# A Minibinder on Chitooligosaccharide Deacetylase

The surface covered on chitooligosaccharide deacetylase from Serratia marcescens is a largely hydrophobic patch, formed by a loop and its neighbouring helices and edged with charged residues. A 65-residue minibinder lays two helices and their connecting loop across it.

Target sequence: MEKLLIVNADDFGLSKGQNYGVIEAYQHGVVSSTTAMVNGGGAQHAAALSRQYPGLPIGLHFVLTHGKPLGAMPSLVNEHGELGKWLWRRAEAGELSLDEIHEELQRQFARFVTLFGRPPTHIDSHHHVHMQPQIYPLVEAFAQAQGLPLRLDREEAKRRELALQTPCSTDAFDAGFYGEMISEALFLQRLARADEQGAESLEMMCHPAFLDATILQSKYCHPRLVELDVLTAPTLKAAIAERGFLLGSFQDL

Starting binder sequence: MKKELEEIMEELEELLEIIVKMIDNEDLSASDLRAFRKIQIAIIKAEEPVEAKLEEFDDDDDDDE

Modelled complex:
Amino acid sequence: MEKLLIVNADDFGLSKGQNYGVIEAYQHGVVSSTTAMVNGGGAQHAAALSRQYPGLPIGLHFVLTHGKPLGAMPSLVNEHGELGKWLWRRAEAGELSLDEIHEELQRQFARFVTLFGRPPTHIDSHHHVHMQPQIYPLVEAFAQAQGLPLRLDREEAKRRELALQTPCSTDAFDAGFYGEMISEALFLQRLARADEQGAESLEMMCHPAFLDATILQSKYCHPRLVELDVLTAPTLKAAIAERGFLLGSFQDL
Amino acid sequence: MKKELEEIMEELEELLEIIVKMIDNEDLSASDLRAFRKIQIAIIKAEEPVEAKLEEFDDDDDDDE
């Protein structure tokens, strides 16, 4: 039996360059799934593009660490009303409001439906915030109530001793196609790792993008363009198939 | 050599900025995107060896006057 590979491009909606990178990697590469930041500066542009590519599965990329929340979140925003990575520090300090996080998840889900005209195909999160132990039960319960698959790093879940309630997800999740050493060899190495672990389904995270003004200001900048180049390499689809993987989406679970 | 490599880097960044402005300000076709991907990749690949050579001079320049 062939193994399922989901290549999910994160950060759809961040900017026009990110959006175009996702579309290019879907149309001419191995990206088979994406997740959208509905509070991103390119969210409207992403929604417009999605209508030209109705076959692209689009999930919700829940955001608590970037931009502004859709509604009031006094426990998480700074003095300018912005979200940021100080979420981790506030979680350690016992300062998270789960009510605020739940309300914001509902708002981002509702905005996703407004923008794209359909429910998301799955849920994940920017900077993996949903894997934070205080947040995880809330997001898992929400996904189950919506009948949606959820990104799950099972190794991280085990390390954090999360109590999983049988979420719909892949056997393995890989975040290792990332950083300053992006190559086709690295991509294939991550497939081999999942295969050695006996996974019959794998999600590979990626961030293909063109360089635009927003991406040039990001700490993860040039590698996004290298990811786009690798993910569109003419040899990669055959290399994936040779290793016993079939490209698909969370809808194939 | 250092000054010339710095000038080359500036020229490459100016070329990149032209593409950045088009991405930011225009609705691009699939054909435009395929061309722009190749162009942006070529630019950042050209920058890599220039940066590597410039780093060799940075070790020598840390002992400023």
């Amino acid at each position: 039996m062939e193994k399922l590979l989901i290549v999910n491009a994160d950060d759809f909606g961040l900017s026009k360059g990110q959006n175009y990178g996702v579309i290019e990697a879907y149309q001419h590469g191995v990206v088979s799934s994406t997740t959208a930041m509905v509070n991103g500066g390119g969210a409207q542009h992403a929604a417009a593009l999605s209508r030209q590519y109705p076959g692209l599965p689009i999930g919700l990329h829940f955001v608590l660490t970037h931009g502004k929340p859709l509604g009031a979140m006094p426990s998480l925003v700074n003095e300018h009303g912005e979200l940021g990575k100080w979420l981790w520090r506030r979680a350690e300090a016992g300062e998270l409001s789960l009510d605020e996080i739940h309300e914001e998840l509902q708002r981002q889900f509702a905005r996703f439906v407004t923008l794209f005209g359909r429910p998301p195909t799955h849920i994940d999160s920017h900077h993996h915030v949903h894997m934070q132990p205080q947040i995880y039960p809330l997001v898992e319960a929400f996904a189950q109530a919506q009948g949606l698959p959820l990104r799950l790093d099972r190794e991280e879940a085990k390390r954090r001793e999360l109590a999983l309630q049988t979420p719909c997800s892949t056997d393995a999740f890989d975040a290792g196609f990332y950083g300053e050493m992006i190559s086709e060899a690295l991509f294939l190495q991550r497939l081999a790792r999942a295969d050695e672990q006996g996974a019959e389904s794998l999600e590979m995270m990626c961030h293909p993008a063109f360089l635009d003004a927003t991406i040039l200001q990001s700490k993860y900048c040039h590698p996004r363009l290298v990811e786009l180049d690798v993910l569109t390499a003419p040899t990669l689809k055959a290399a994936i198939a040779e290793r016993g993987f079939l490209l698909g989406s969370f809808q194939d679970l | 050599m250092k000054k010339e490599l710095e000038e080359i880097m500036e020229e490459l960044e100016e070329l990149l900025e032209i593409i950045v402005k088009m991405i930011d300000n225009e609705d691009l076709s699939a054909s435009d995107l395929r061309a722009f991907r190749k162009i942006q990749i070529a630019i950042i690949k050209a920058e890599e060896p220039v940066e590597a050579k410039l780093e060799e001079f940075d070790d020598d320049d840390d002992d400023d006057e």

The binder's first helix lies along target Phe210 to Leu216, its loop meets target Lys16 and Tyr20, and its second helix crosses target Phe210 toward Leu225 and Asp229. All structures and binding outcomes here are computational predictions rather than measurements. Each design introduces mutations into the template, the best binder so far.

## 1. p.Ile23Val and p.Leu54Ile

Together, p.Ile23Val and p.Leu54Ile are expected to help, and this design becomes the template. The smaller valine keeps target Phe210 and Asp212 but releases Lys16 and Tyr20. Binder Val20, Asp24 and Gln40 gain contacts, suggesting a closer fit. Position 54 stays off the interface, though neither mutation is tested alone.

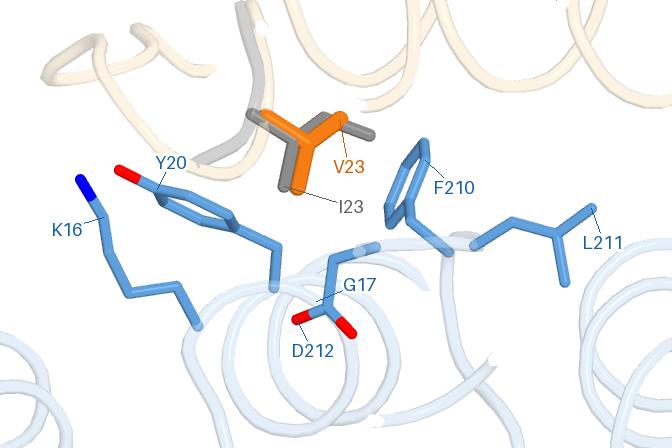
Mutation p.Ile23Val near target Tyr20, Phe210 and Asp212, with the old side chain gray, the new one orange and target residues blue. Throughout, dashed lines are the polar contacts of just the one model drawn; the text counts only contacts that most of the models share.

## 2. p.Arg37Phe and p.Ile41Phe

With p.Arg37Phe and p.Ile41Phe, the design is predicted to bind more tightly, and both mutations enter the template. Position 37 gives up salt bridges to target Glu24 and Asp229 and a hydrogen bond to Thr232, while extending its packing from Phe210 and Leu228 to Leu225 and Asp229. Binder Phe41 adds target Val226. Broad rings plausibly cover this hydrophobic surface well enough to repay the lost polar bonds.

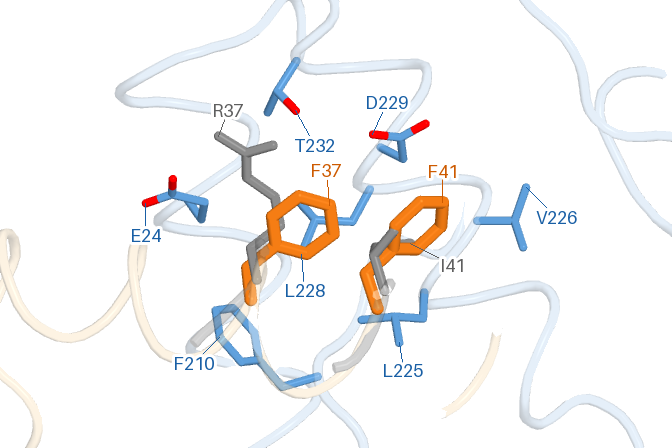
Mutations p.Arg37Phe and p.Ile41Phe with target Phe210, Leu225, Val226 and Asp229.

## 3. p.Ala30His and p.Glu48Phe

The pair p.Ala30His and p.Glu48Phe is expected to hurt, so the template stands. Where alanine only grazes the target, histidine rests against Gln27 and hydrogen-bonds to Tyr53. Binder position 48 makes no lasting contact in either form. These contacts do not explain the setback.

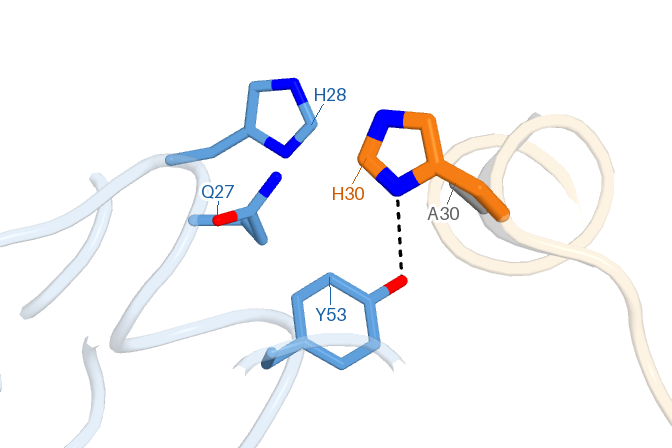
Mutation p.Ala30His with target Gln27, His28 and Tyr53.

## 4. p.Glu26Tyr and p.Asp64Ser

Weaker binding is predicted for p.Glu26Tyr with p.Asp64Ser. Position 26 keeps its backbone hydrogen bonds to target Lys16 and Tyr20, and position 64 remains free. The binder shifts, however, and its tail reaches target Tyr178, an arrangement that may be less favorable.

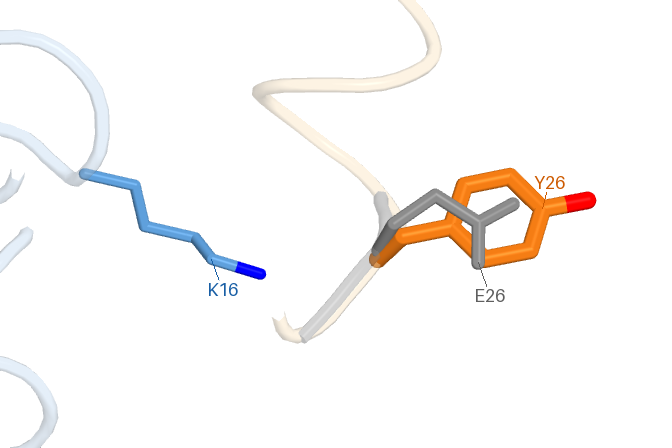
Mutation p.Glu26Tyr beside target Lys16.

## 5. p.Glu26Val and p.Ile44Glu

Combining p.Glu26Val and p.Ile44Glu is expected to hurt greatly. The backbone bonds at position 26 persist. Binder Glu44 gains a hydrogen bond to target His222 but loses isoleucine's contact with Leu211, so a charge may be poorly suited to this hydrophobic edge.

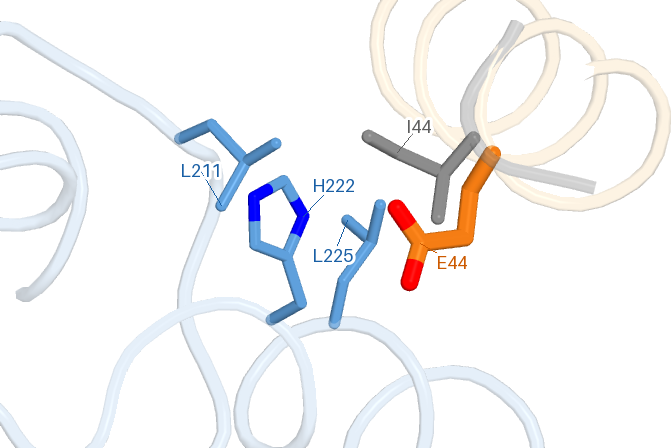
Mutation p.Ile44Glu with target Leu211, His222 and Leu225.

## 6. p.Ala30His and p.Phe36Val

Predicted binding is essentially unchanged by p.Ala30His and p.Phe36Val, and the template is retained. Histidine again hydrogen-bonds to target Tyr53, while valine preserves the contact with target Phe210. Position 36 may not need a ring, unless the two mutations offset each other.

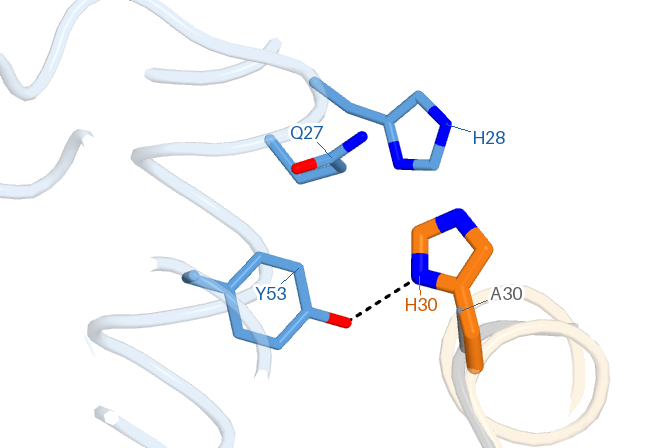
Mutation p.Ala30His near target Gln27, His28 and Tyr53.

## 7. p.Asp24Glu and p.Gln40Leu

A design carrying p.Asp24Glu and p.Gln40Leu is predicted to bind far more weakly. It cannot be placed reliably, so its contacts are unknown. In the template, binder Asp24 and Gln40 hydrogen-bond to the target backbone at Ala213 and Leu211, respectively. Glutamate may be too long for the first bond, and leucine's side chain cannot form the second.

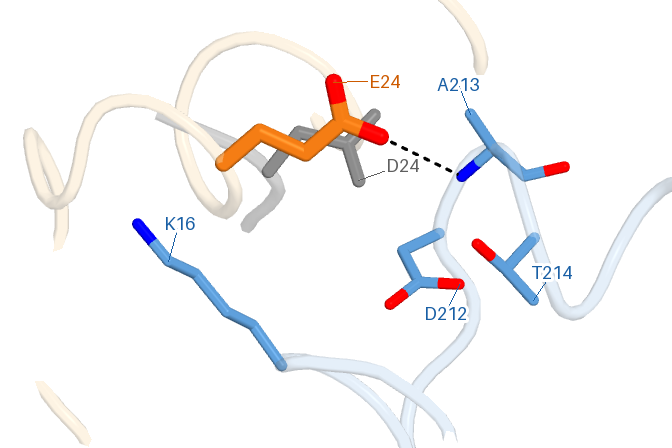
Mutation p.Asp24Glu with target Lys16, Asp212 and Ala213.

## 8. p.Leu28Ile and p.Phe37Gln

Much weaker binding is predicted with p.Leu28Ile and p.Phe37Gln. Isoleucine preserves leucine's contacts with target Tyr20. Glutamine hydrogen-bonds to target Thr232 but leaves Leu225 and Asp229, suggesting that a polar bond is a poor substitute for the ring's coverage.

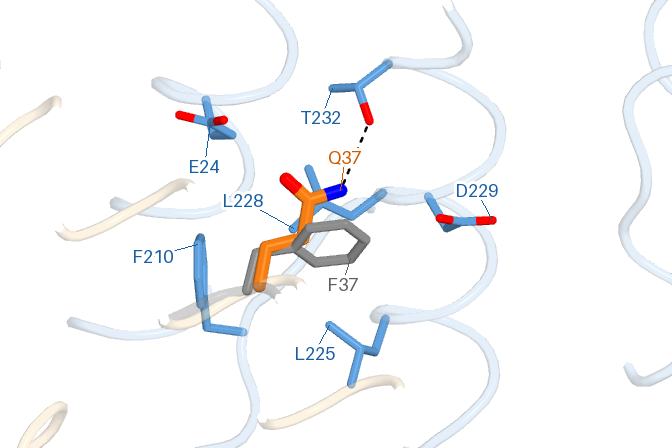
Mutation p.Phe37Gln with target Phe210, Leu225, Asp229 and Thr232.

## 9. p.Arg34Lys and p.Phe41Leu

Mutations p.Arg34Lys and p.Phe41Leu are expected to hurt severely. Lysine keeps arginine's charge but not its salt bridge to target Glu24, and leucine falls short of target Val226. Binder Phe36 and Gln40 also lose target Phe210. Reach and shape seem to matter even within a chemical class.

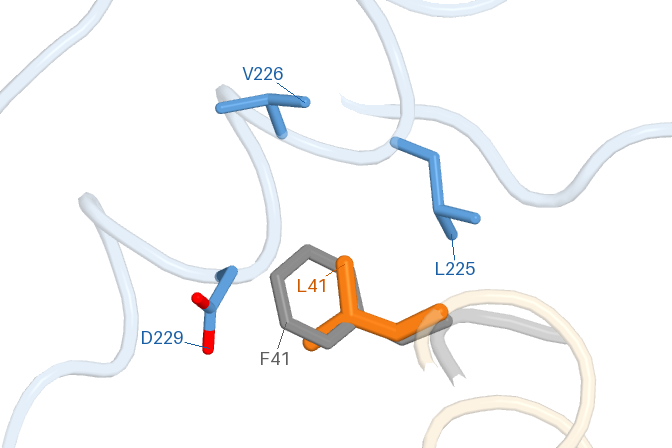
Mutation p.Phe41Leu with target Leu225, Val226 and Asp229.

## 10. p.Val23Phe and p.Glu26Gln

After p.Val23Phe and p.Glu26Gln, the design is predicted to bind more weakly. Phenylalanine adds target Gly17 and Asp212, but position 26 loses its backbone bonds and binder Asp27 its salt bridge to target Lys16. The bulky ring may pry the adjoining loop away.

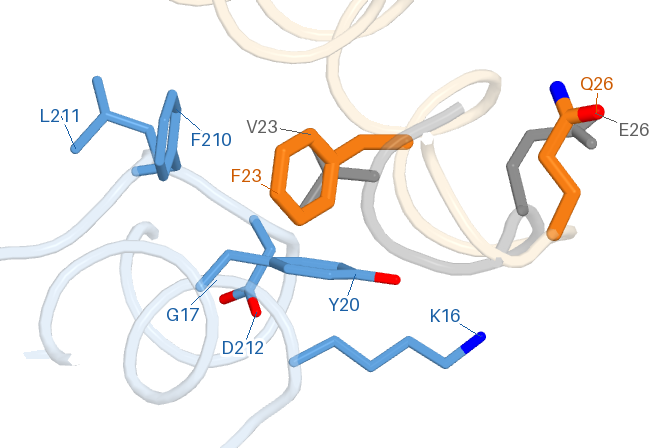
Mutations p.Val23Phe and p.Glu26Gln with target Lys16, Gly17, Tyr20 and Phe210.

## 11. p.Ala30Val and p.Phe36Leu

Introducing p.Ala30Val and p.Phe36Leu is expected to hurt substantially. Valine settles against target Tyr53, while binder Leu36 only brushes target Phe210 and binder Gln40 loses it. Poorer coverage of that ring is a possible cause, although design 6 tolerates an even smaller residue at position 36.

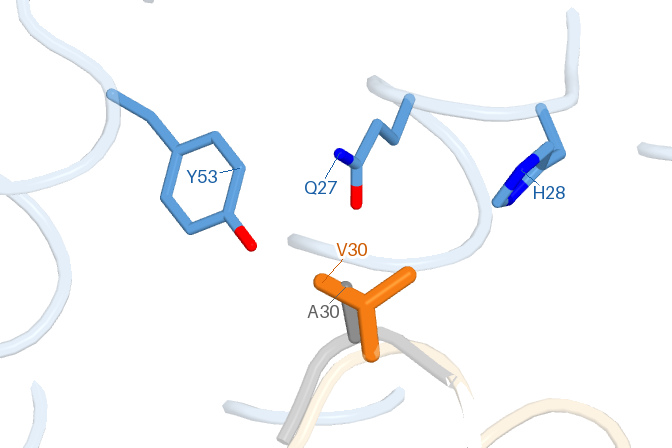
Mutation p.Ala30Val with target Gln27, His28 and Tyr53.

## 12. p.Arg34Met and p.Gln40Glu

For p.Arg34Met with p.Gln40Glu, the prediction is far weaker binding. The binder shifts, and methionine lies against target Tyr20 and Phe210 where arginine instead pairs with Glu24. Binder Glu40 still bonds to the backbone of target Leu211 but loses Phe210 and Leu225. Removing a salt bridge and adding charge beside hydrophobic residues could both contribute.

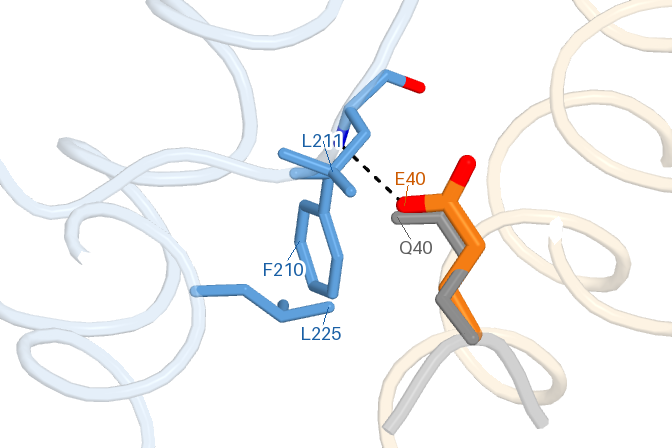
Mutation p.Gln40Glu with target Phe210, Leu211 and Leu225.

## 13. p.Leu28Gly and p.Phe36Tyr

Pairing p.Leu28Gly with p.Phe36Tyr is expected to hurt greatly. Glycine keeps the backbone bond to target Tyr20 but has no side chain to cover its ring, and may loosen the loop. Binder Tyr36 still touches target Phe210, whereas binder Gln40 no longer does.

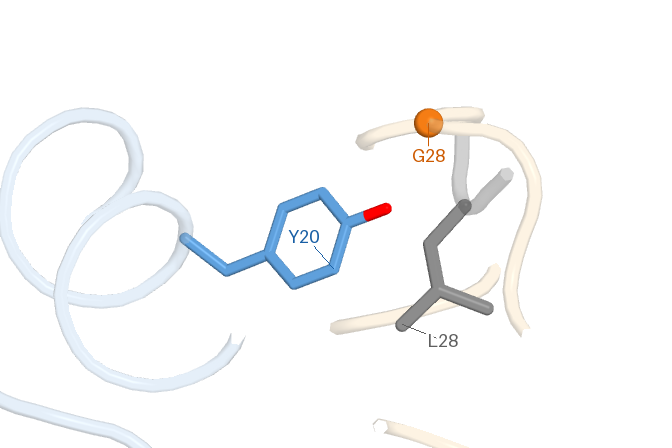
Mutation p.Leu28Gly beside target Tyr20.

## 14. p.Val23Leu and p.Leu28Arg

The design with p.Val23Leu and p.Leu28Arg is predicted to bind much more weakly. Binder Leu23 keeps valine's partners, but Arg28 retains only the backbone bond to target Tyr20. Binder Glu26 loses its backbone bonds, so either extra bulk or new charge may unseat the loop.

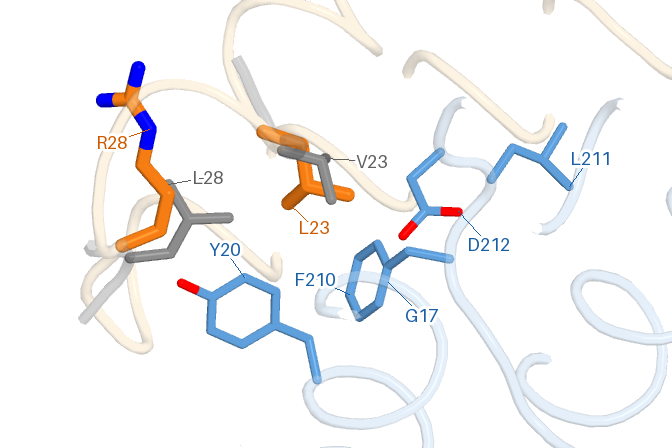
Mutations p.Val23Leu and p.Leu28Arg with target Tyr20 and Phe210.

## 15. p.Arg34Gly and p.Glu47Ile

Jointly, p.Arg34Gly and p.Glu47Ile are expected to hurt. Glycine forfeits the salt bridge to target Glu24 and may also destabilize the binder's helix. Position 47 gives up only a glancing contact with target His222.

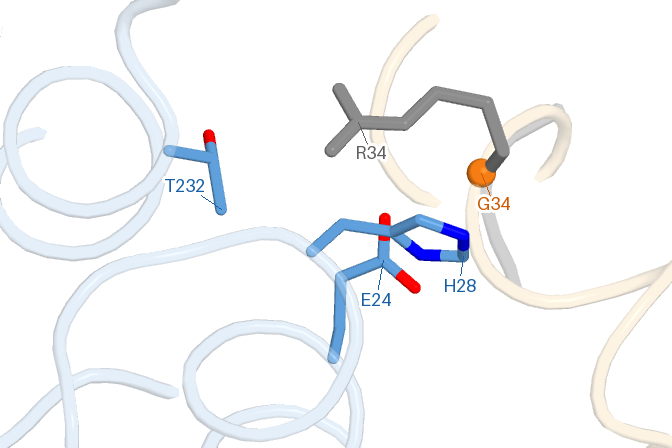
Mutation p.Arg34Gly with target Glu24, His28 and Thr232.

## 16. p.Val23Gln and p.Asp24His

Far weaker binding is predicted for p.Val23Gln and p.Asp24His. No dependable placement emerges, leaving only the template's contacts as a guide. Glutamine would bring a polar group against target Tyr20 and Phe210, and histidine may fail to reproduce aspartate's bond to target Ala213.

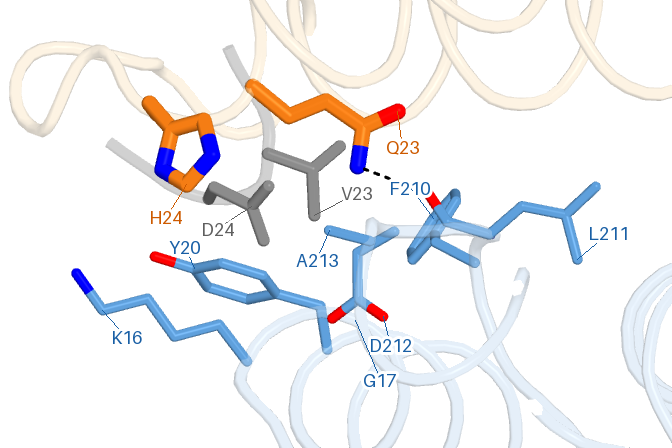
Mutations p.Val23Gln and p.Asp24His with target Tyr20, Phe210, Asp212 and Ala213.

## 17. p.Phe37Lys and p.Ile44Ser

With p.Phe37Lys and p.Ile44Ser, binding is expected to weaken. Lysine forms a salt bridge to target Glu24 and a hydrogen bond to Thr232, but leaves Leu225 and Asp229. Serine bonds to target His222 but loses Leu211. The new polar bonds apparently do not repay the lost packing.

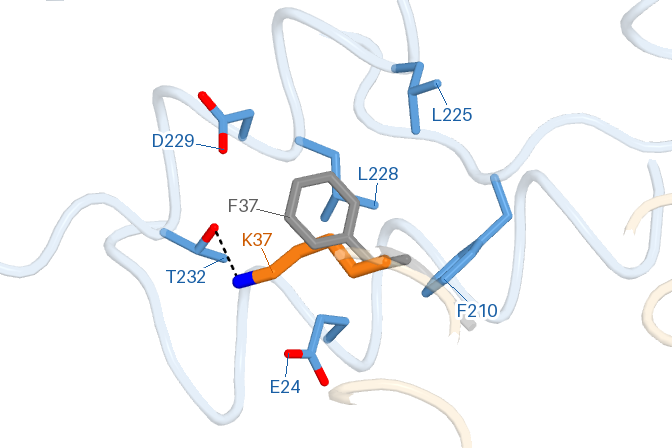
Mutation p.Phe37Lys with target Glu24, Phe210, Leu225 and Thr232.

## 18. p.Ala30Val and p.Leu33Gln

The combination of p.Ala30Val and p.Leu33Gln is expected to hurt. Valine only skims target Tyr53. Glutamine keeps leucine's contacts with target Tyr20 and Phe210 but not Glu24, and binder Phe36 and Gln40 lose target Phe210. An amide may suit these aromatic neighbours less well than leucine.

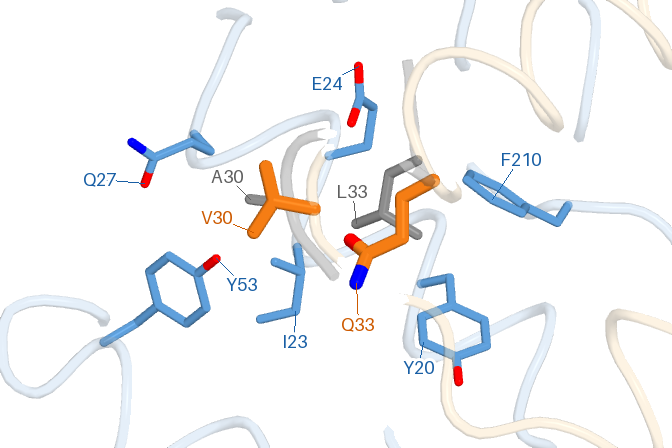
Mutations p.Leu33Gln and p.Ala30Val with target Tyr20, Glu24, Tyr53 and Phe210.

## What the target asks of a binder

Design 2 is the best overall. It carries p.Ile23Val, p.Arg37Phe, p.Ile41Phe and p.Leu54Ile, has a confidently modelled interface, and is predicted to bind far more tightly than the starting binder.

Final binder sequence: MKKELEEIMEELEELLEIIVKMVDNEDLSASDLRAFFKIQFAIIKAEEPVEAKIEEFDDDDDDDE

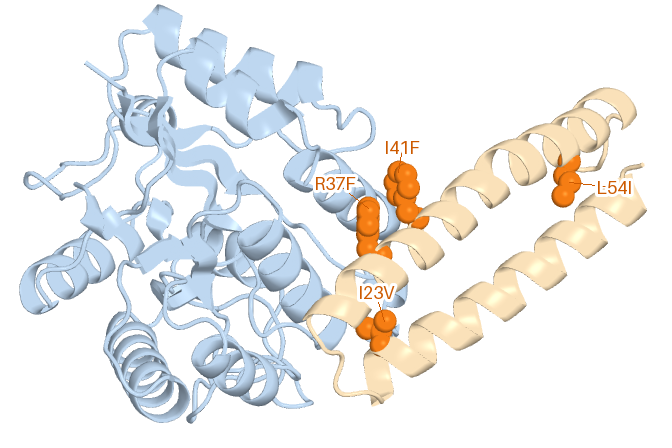
The final complex, with the target pale blue, the binder pale orange and side chains that differ from the start as orange spheres.

Because the mutations come in pairs, preferences at single positions are inferences. The predictions favor broad hydrophobic coverage of the target around Phe210, Leu211 and Leu225, supplied by binder Phe37 and Phe41 and flanked by Leu33 and Ile44. Beside target Tyr20, they favor a compact valine at binder position 23 and leucine at 28.

The favored polar residues are specific: binder Asp24 and Gln40 bond to the target backbone, while binder Arg34 and Asp27 pair with target Glu24 and Lys16, respectively. Both designs that replace binder Asp24 fare very poorly, even though it sits near the like charge of target Asp212.

The predictions disfavor enlarging position 23, disturbing the connecting loop, and trading hydrophobic packing at positions 37 and 44 for hydrogen bonds or salt bridges. Extra contacts at the rim, as at position 30, bring no predicted gain in the pairs tested.